Q: The target is a DUF1292 domain-containing protein from Bacillota: MTERITLLDEMGNKVEFQVLATFGLDDSEYAALLPVNDLKSSTYLLRIEYDDDGGIILVGIDNDEELKDVIEAYEEIQKERLQ

The starting design is a 94-residue minibinder: NSLNGLSEEELERYRERSARLAAGEDSAKFTLQIIRRIGRRLMRELRKYGPNPEAEEIARLIESEEITPSEIARLLKRLREIVREAKEYYRRNQ

Folding the sequences together gives this model.
């Protein structure tokens, strides 16, 4: 069963996601999320960041080279998960 | 899939580049879900290098109901260090 989480967007609205994957690349951690209320939405690939209190925030990947590396890593994970 | 195989359309499929999403009133639940998922992945990876009692204890603590998100975050950081050290040791001794 795919885990679901509820996050807040920048406007404070609740948005529910399915957690498709979490994975590491180099020294960073990433999550792949899919909005449950928008089946045509793109998969969100976000960097997991930690604050000083041990909480997690998910931040967009705005560096094109990092994003390409992360996409490749995610797609390799999906190939391995074809059960 | 190589980096040379990525099109603009493939990049646009993953285009949520500026998103900043915060855990709302359920911040602790979100943190626990993600950290436990990461911890389970790290343990699966680490076990390829043989048993590690410290890591197994950390994994049990991360799954505990009594631990706070900040305590779990510290334990997860330690677990990542253990995995990194195991990979470095294996690489240098091969």
């Amino acid at each position: 069963m795919t885990e679901r989480i509820t996050l807040l967007d920048e406007m404070g609205n609740k948005v529910e996601f399915q957690v498709l994957a979490t994975f590491g690349l180099d020294d960073s951690e990433y999550a792949a999320l899919l909005p449950v209320n928008d089946l045509k939405s793109s998969t969100y690939l976000l960097r997991i960041e930690y604050d000083d209190d041990g909480g997690i925030i998910l931040v967009g990947i705005d560096n094109d080279e990092e994003l390409k590396d992360v996409i490749e890593a995610y797609e390799e994970i999906q190939k391995e998960r074809l059960q | 899939n190589s980096l040379n195989g990525l099109s603009e359309e493939e990049l646009e499929r993953y285009r949520e580049r500026s998103a900043r999403l915060a855990a709302g009133e359920d911040s602790a639940k979100f943190t626990l879900q993600i950290i436990r998922r990461i911890g389970r992945r790290l343990m699966r990876e680490l076990r390829k290098y043989g048993p590690n009692p410290e890591a197994e204890e950390i994994a049990r603590l991360i799954e505990s109901e009594e631990i706070t998100p900040s305590e779990i975050a510290r334990l997860l950081k330690r677990l990542r260090e253990i995995v990194r050290e195991a990979k470095e040791y294996y690489r240098r001794n091969q």

What is the site like?

A: It spans target strands bearing Ile5, Leu8, Tyr44, Tyr50 and Ile56, acidic loops around Asp27 and Asp52, and a helical stretch including Ile71. All structures and outcomes here are computed predictions, plausible but unverified by experiment. The starting design has no reliable placement on the target. Each mutant is built on and compared with the best design so far, called the reference.

Q: The first mutant changes binder Ala22 to Val, in the strand, and Leu76 to Tyr, in helix 4. Neither has defined contacts yet. Would this disrupt predicted binding?

A: No, it looks about the same. The binder still has no settled position, so little can be learned about either change, and neither is kept.

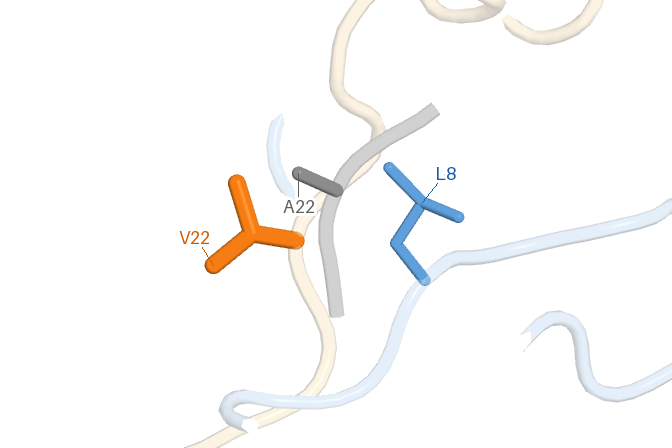
Ala22 to Val near target Leu8, with the old side chain gray, the new one orange and target residues blue. These views use one predicted model apiece and draw its polar contacts as dashes; the text follows the consensus of the predictions, so the two can differ.

Q: Binder Arg80, in helix 4, also lacks defined contacts. Is predicted binding lower or higher after Arg80 to Lys?

A: Higher, and this becomes the reference. The binder now docks, with Lys80 against target Glu29. Both side chains are positive, so lysine's slimmer tip may simply fit this acidic patch better.

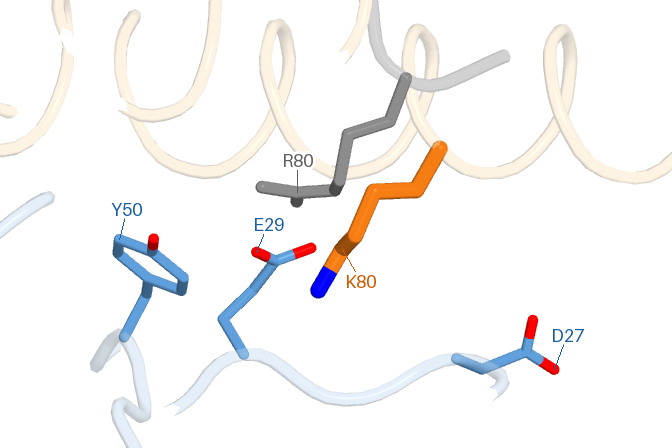
Arg80 to Lys, with target Asp27, Glu29 and Tyr50.

Q: In the binder's loops, Ala19 grazes target Gly60 and Gly24 has no stable partner. Claim: Ala19 to Ile with Gly24 to Ser makes a better predicted binder. Agree?

A: Disagree; it's about equal, and is set aside. Ile19 meets target Tyr44 and forms a backbone hydrogen bond with Gly60, while Ser24 bonds to target Thr6's backbone and touches Leu8. But binder Leu21 leaves target Tyr44 and binder Ile35 leaves target Ile56, perhaps cancelling the gains.

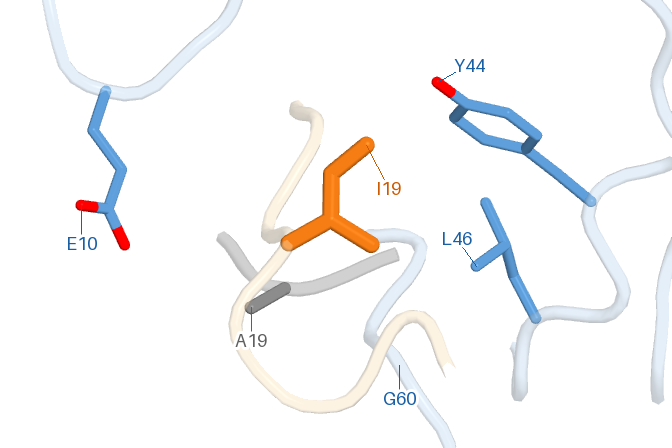
Ala19 to Ile, with target Glu10, Tyr44, Leu46 and Gly60.

Q: Binder Arg13, in helix 1, brushes target Ser42. Would Arg13 to Leu, together with Gly24 to Ser, disrupt binding?

A: Yes, predicted binding is worse, and the docking becomes uncertain. Losing a positive charge against an acidic target could matter, but the paired changes can't be separated.

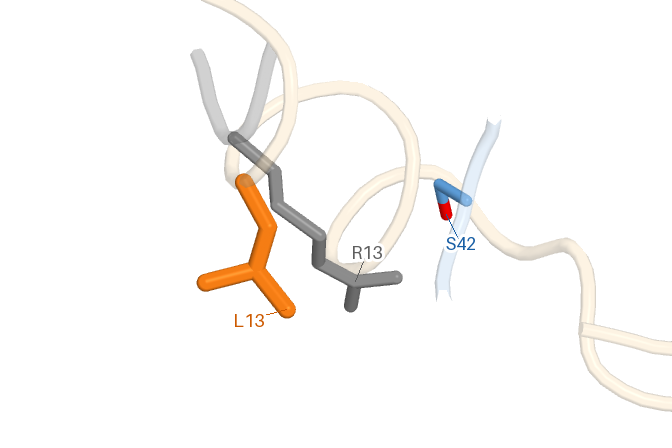
Arg13 to Leu, laid onto the earlier pose beside target Ser42.

Q: In binder helix 2, Ile34 rests on target Ile56 and Glu45 has no regular contact. Is predicted binding lower or higher after Ile34 to Leu and Glu45 to Leu?

A: Much higher, and both are carried forward. Leu34 lies against target Thr22 and Ile48, and Leu45 skims Asp26 and Asp27. Binder Arg41 gains a hydrogen bond to target Asp26's backbone, though binder Arg37 loses its salt bridge to target Glu3 and binder Lys80 leaves target Glu29. Removing a negative charge near aspartates may relieve repulsion, and leucine's shape may seat the helix better; either could account for the gain.

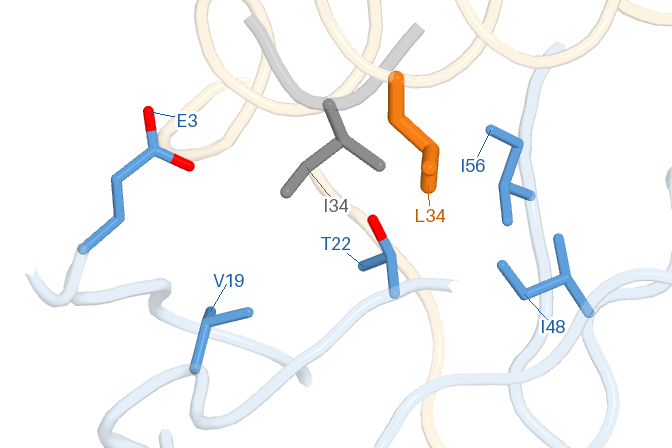
Ile34 to Leu, with target Glu3, Val19, Thr22, Ile48 and Ile56.

Q: Binder Arg15, in a loop, has no consistent partner, and Arg84, in helix 4, grazes target Asp27. Claim: Arg15 to Tyr with Arg84 to Glu improves predicted binding. Agree?

A: Disagree; it is far worse, with no dependable docking. Two positive charges go and a negative one arrives near an aspartate, so electrostatics is a likely cause.

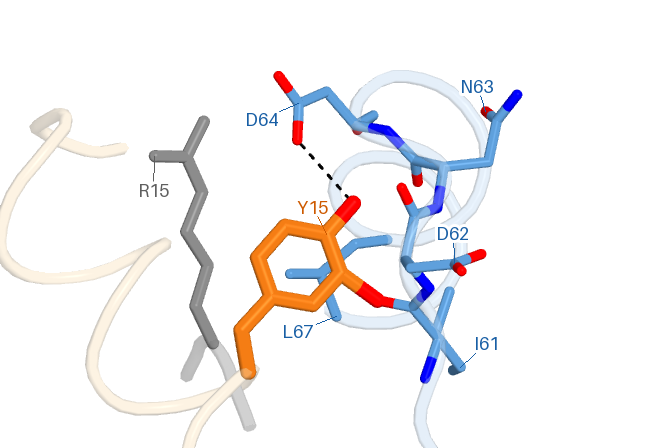
Arg15 to Tyr, with target Ile61, Asp62, Asn63, Asp64 and Leu67.

Q: Binder Gly24 now brushes target Leu8, and Ser70, in helix 4, brushes target Gly54. Would Gly24 to Ser with Ser70 to Lys disrupt binding?

A: No, it enhances predicted binding, giving a new reference. Ser24 touches target Thr6 and Leu8 and makes a backbone hydrogen bond with Thr6. Lys70 settles against target Gly54, and binder Lys87 gains a salt bridge to target Asp27, while binder Leu21 loses target Tyr44. Serine may steady the loop and lysine may suit the nearby aspartates, but neither is tested alone.

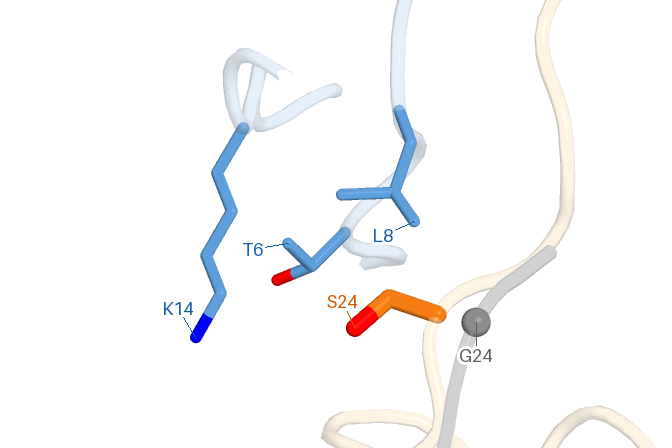
Gly24 to Ser, with target Thr6, Leu8 and Lys14.

Q: Binder Thr31, in helix 2, lightly touches target Ile5 and Ile56. Is predicted binding lower or higher after Thr31 to Leu?

A: Lower, so the reference stays. Leu31 only grazes target Ile56. Binder Ser24 exchanges its backbone pairing and packing with target Thr6 for a different hydrogen bond, and binder Arg41 loses its bond to target Ser28. In this setting, the extra bulk may unsettle the interface without adding useful packing.

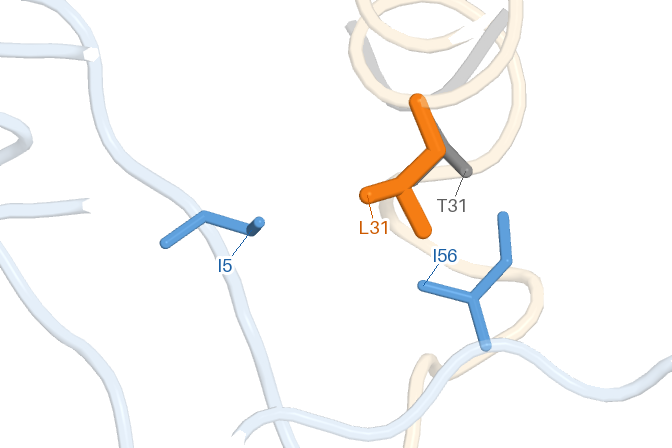
Thr31 to Leu, with target Ile5 and Ile56.

Q: Binder Ala19 and Ala22 make backbone hydrogen bonds with target Gly60 and Leu8, respectively. Claim: Ala19 to Ile with Ala22 to Val is predicted to bind better. Agree?

A: Disagree; it's about level, and neither is kept. Both bonds persist, and Ile19 adds contact with target Tyr44. These positions seem to work mainly through their backbones, which would explain the indifference to larger side chains.

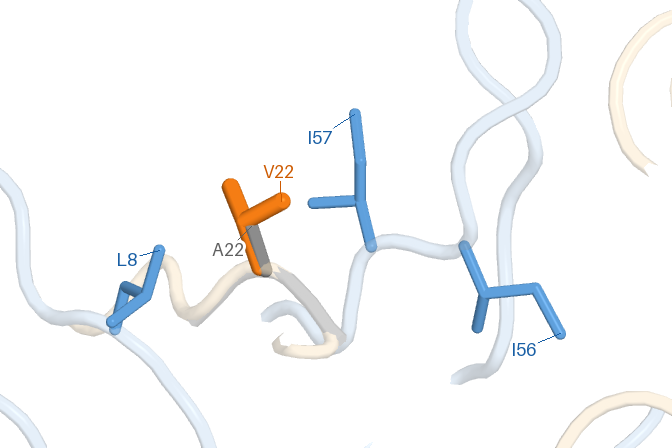
Ala22 to Val, with target Leu8, Ile56 and Ile57.

Q: Binder Thr31 still skims target Ile5 and Ile56, while Ile72, in helix 4, has no lasting target contact. Would Thr31 to Leu with Ile72 to Ala disrupt binding?

A: No, predicted binding improves, and both enter the reference. Leu31 touches the same pair lightly, and Ala72 has no stable partner. Yet binder Ala73, Arg74 and Lys77 now reach target Ile56, Asp53 and Asp51, respectively, although helix 2 loses contact with target Ile48 and Ser28. Since Leu31 alone is unfavorable, Ala72 makes the difference here, perhaps by making room within the binder for helix 4 to shift.

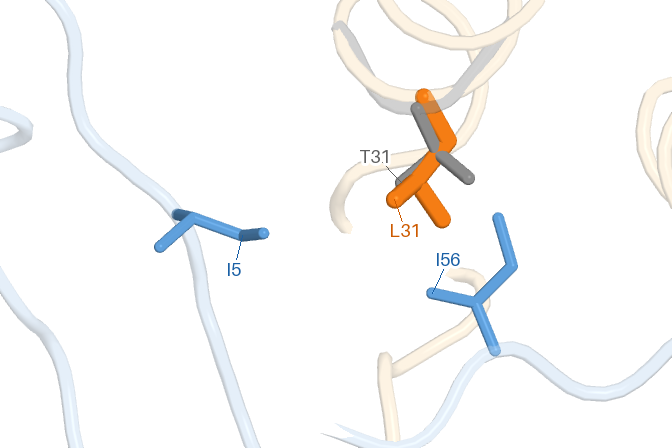
Thr31 to Leu in the double mutant, with target Ile5 and Ile56.

Q: In the binder's loops, Glu16 lies against target Tyr44 and Asp26 forms a salt bridge with target Lys14. Is predicted binding lower or higher after Glu16 to Arg and Asp26 to Trp?

A: Much lower. Arg16 finds no partner, and Trp26 meets target Ile5 in place of the salt bridge. Helix 2 gains hydrophobic contacts, but binder Leu21 loses its backbone bond to target Leu58, suggesting disturbed strand pairing. Evidently, making the binder more positive doesn't always help.

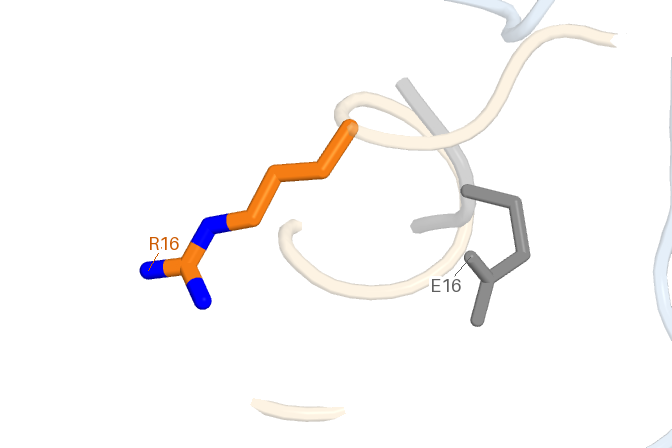
Glu16 to Arg, with the old binder laid onto the new pose and no target residue close enough to draw.

Q: Binder Leu76 sits against target Tyr50. Claim: Leu76 to Asp gives a better predicted binder. Agree?

A: Disagree; it is far worse, and the placement becomes unreliable. Aspartate probably costs hydrophobic packing against the ring while putting negative charge near acidic loops.

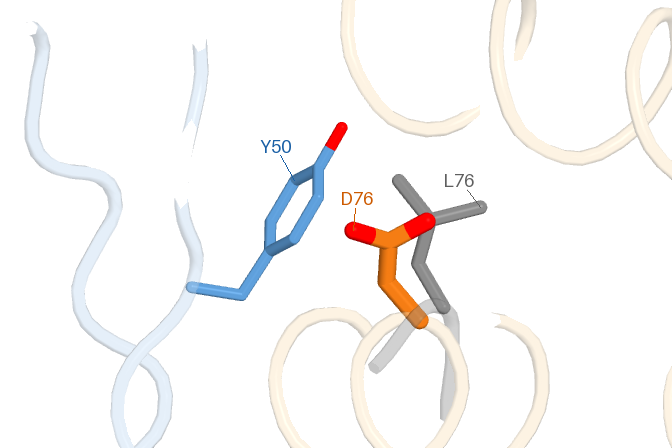
Leu76 to Asp, laid onto the earlier pose beside target Tyr50.

Q: Binder Leu21, in the strand, nestles among target Leu7, Asp9, Phe17 and Tyr44 and pairs with Leu58's backbone. Binder Arg74 lies along target Asp52, Asp53 and Gly54. Would Leu21 to Asp with Arg74 to Ile disrupt binding?

A: Yes, severely in the prediction, leaving no clear docking. A charge enters a largely hydrophobic pocket, and an acidic loop loses a positive neighbor. Either could be responsible.

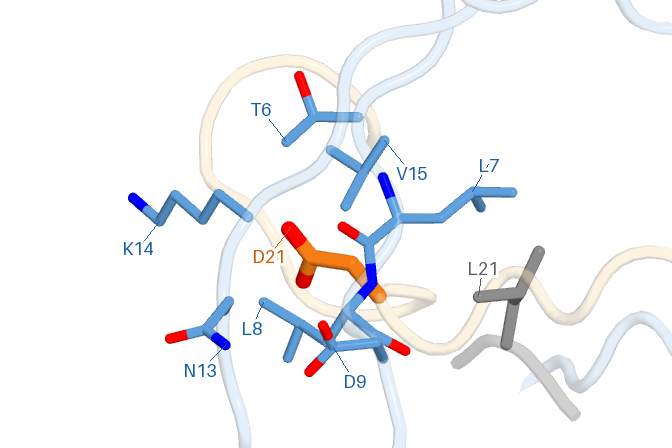
Leu21 to Asp, laid onto the earlier pose near target Leu7, Leu8 and Asp9.

Q: Binder Arg15 now forms a salt bridge with target Asp64. Binder Arg41 touches target Gly24, bonds to Asp26's backbone and bridges to Glu29. Is predicted binding lower or higher after Arg15 to Lys and Arg41 to His?

A: Far lower, with no trustworthy placement. Lysine keeps the charge, whereas histidine is shorter and mostly neutral, so position 41 is the likelier cause, though that isn't isolated.

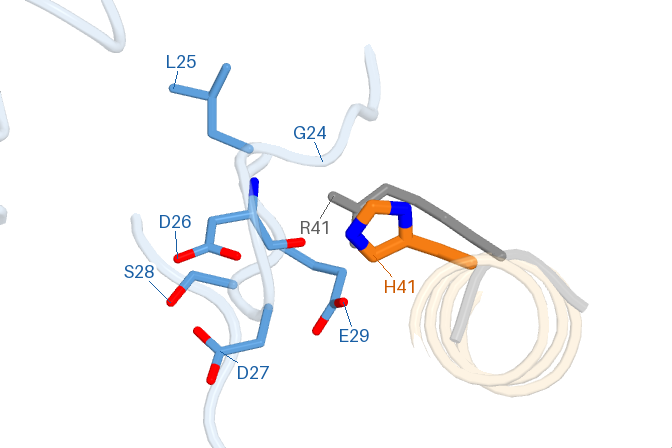
Arg41 to His, laid onto the earlier pose along target Gly24 through Glu29.

Q: Binder Ser27, in a loop, hydrogen-bonds to target Thr6's backbone, and Leu34 rests on target Thr22. Claim: Ser27 to Asn with Leu34 to Met improves predicted binding. Agree?

A: Disagree; it is much worse. Asn27 keeps the bond and adds packing with target Ile5 and Thr6, and Met34 reaches target Ile48 and Ile56 as well as Thr22. Binder Lys77 loses target Asp51, but the contacts don't explain so large a drop.

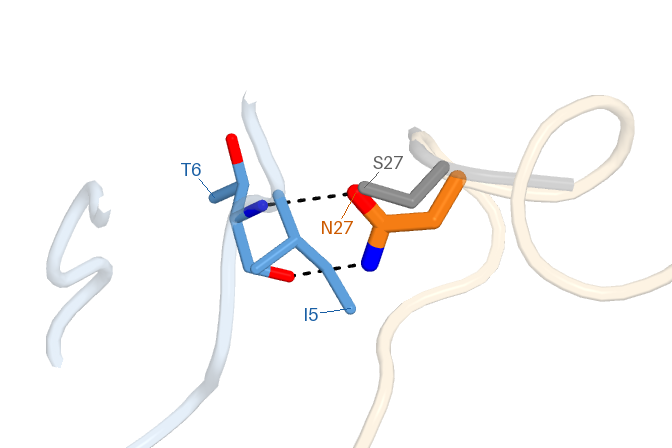
Ser27 to Asn, with target Ile5 and Thr6.

Q: Binder Tyr14, in helix 1, lies against target Thr43, Leu45 and Ile71 and hydrogen-bonds to Glu75, while binder Leu21 fills its pocket. Would Tyr14 to Leu with Leu21 to Lys disrupt binding?

A: Yes, predicted binding falls sharply. Leu14 keeps only target Ile71. Lys21 moves to target Asp51 and Ile57, and its backbone pairs with Leu8 instead of Leu58. Binder Arg13, Glu16 and Arg17 lose contacts too. The strand appears to shift, perhaps because lysine avoids the pocket, though the missing tyrosine may contribute.

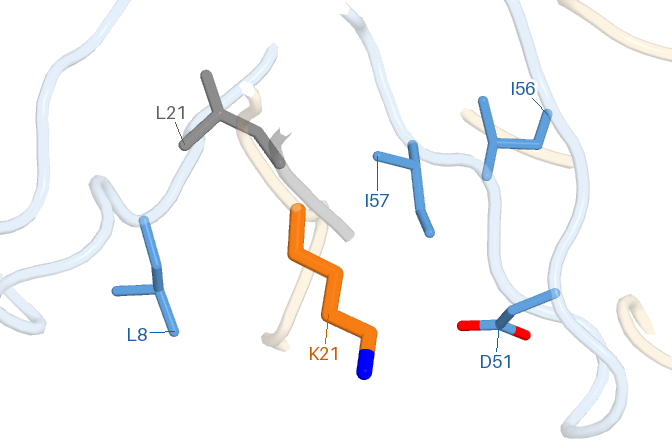
Leu21 to Lys, with the old binder laid onto the new pose, near target Leu8, Asp51, Ile56 and Ile57.

Q: Binder Lys70 lies against target Asp53 and Gly54. Is predicted binding lower or higher after Lys70 to Trp?

A: Lower. Trp70 merely brushes target Gly54, and binder Arg20 and Lys77 lose target Ile57 and Asp51, despite a new salt bridge from binder Arg13 to target Glu75. A flexible positive side chain probably suits this acidic turn better than a bulky ring.

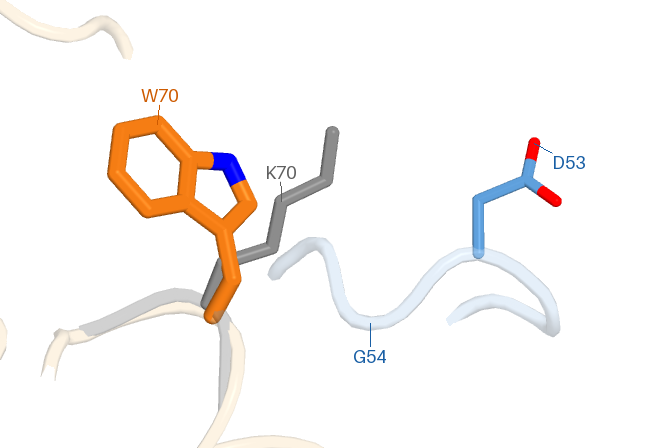
Lys70 to Trp, with target Asp53 and Gly54.

Q: Binder Ile38, in helix 2, touches target Glu29, and Lys87, in helix 4, bridges to target Asp26 and Asp27. Claim: Ile38 to Val with Lys87 to Arg is a better predicted binder. Agree?

A: Disagree; it is far worse. Val38 still touches target Glu29, but Arg87 bridges only to Asp27. Binder Ser24 loses its backbone pairing with target Thr6, and binder Lys77 leaves target Asp51. Even conservative changes may upset a close fit, though these contacts only partly explain the drop.

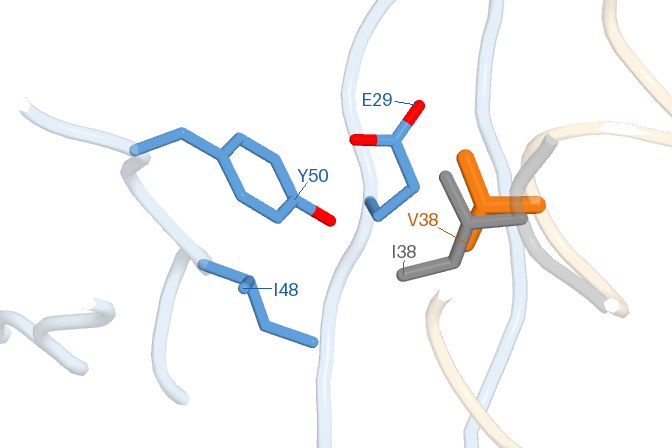
Ile38 to Val, with target Glu29, Ile48 and Tyr50.

Q: With binder Tyr14 still against target Thr43, Leu45, Ile71 and Glu75, and binder Lys87 bridging the aspartates, would Tyr14 to Leu with Lys87 to Glu disrupt binding?

A: Yes, predicted binding is far worse and the docking is uncertain. Glutamate would likely repel target Asp26 and Asp27, and leucine lacks tyrosine's ring and hydroxyl. Their shares are unknown.

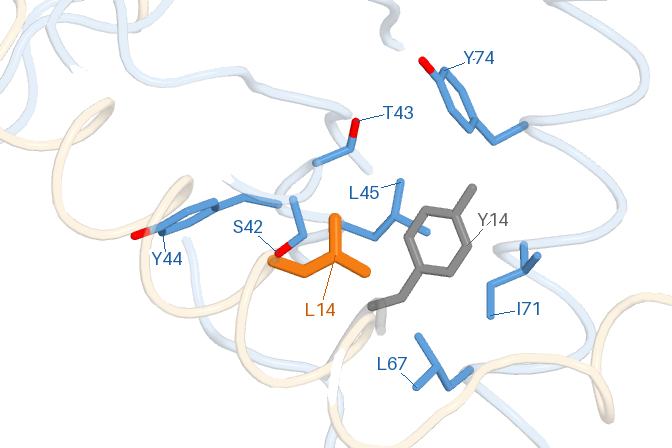
Tyr14 to Leu, laid onto the earlier pose near target Thr43, Leu45, Ile71 and Tyr74.

Q: Which design comes out best overall?

A: The one carrying Ser24, Leu31, Leu34, Leu45, Lys70, Ala72 and Lys80. It is predicted to bind far better than the start, with a confidently modelled interface: NSLNGLSEEELERYRERSARLAASEDSAKFLLQLIRRIGRRLMRLLRKYGPNPEAEEIARLIESEEITPKEAARLLKRLKEIVREAKEYYRRNQ

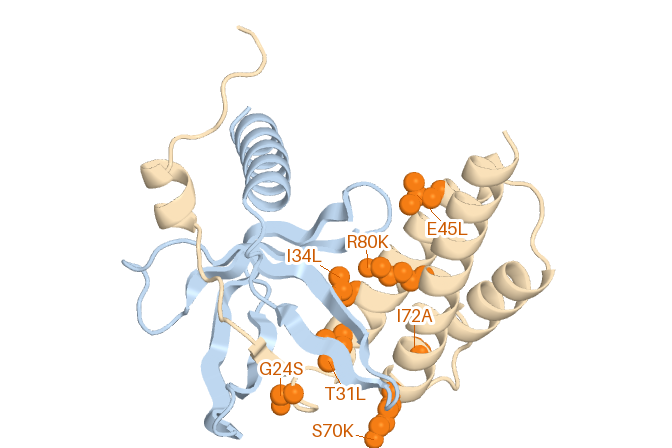
The final complex, with the target pale blue, the binder pale orange and side chains that differ from the start as orange spheres.

Q: What does this target want from a binder?

A: The predictions favor a binder strand, around positions 19 to 24, that makes backbone hydrogen bonds with target Thr6, Leu8, Ile56, Leu58 and Gly60. Hydrophobic side chains flank it: binder Leu21 in the pocket by target Leu7 and Phe17, binder Leu76 on target Tyr50, and binder Leu34 on target Thr22. Binder Tyr14 supplies a ring against target Ile71 and a hydrogen bond to Glu75.

They also favor positive side chains facing the target's acids: binder Arg41 and Lys80 at target Glu29, binder Lys87 at target Asp26 and Asp27, binder Lys70, Arg74 and Lys77 along target Asp51 to Gly54, and binder Arg15 at target Asp64. Binder Asp26 supplies the opposite charge for target Lys14, and a small residue at binder position 72 suits the Leu31 design.

They disfavor charge at binder positions 21 and 76, acids facing the acidic loops, and a bulky ring at 70. Evidence is firmest for positions 70, 76 and 80, which are changed singly. Extra contacts alone are a poor guide to predicted binding.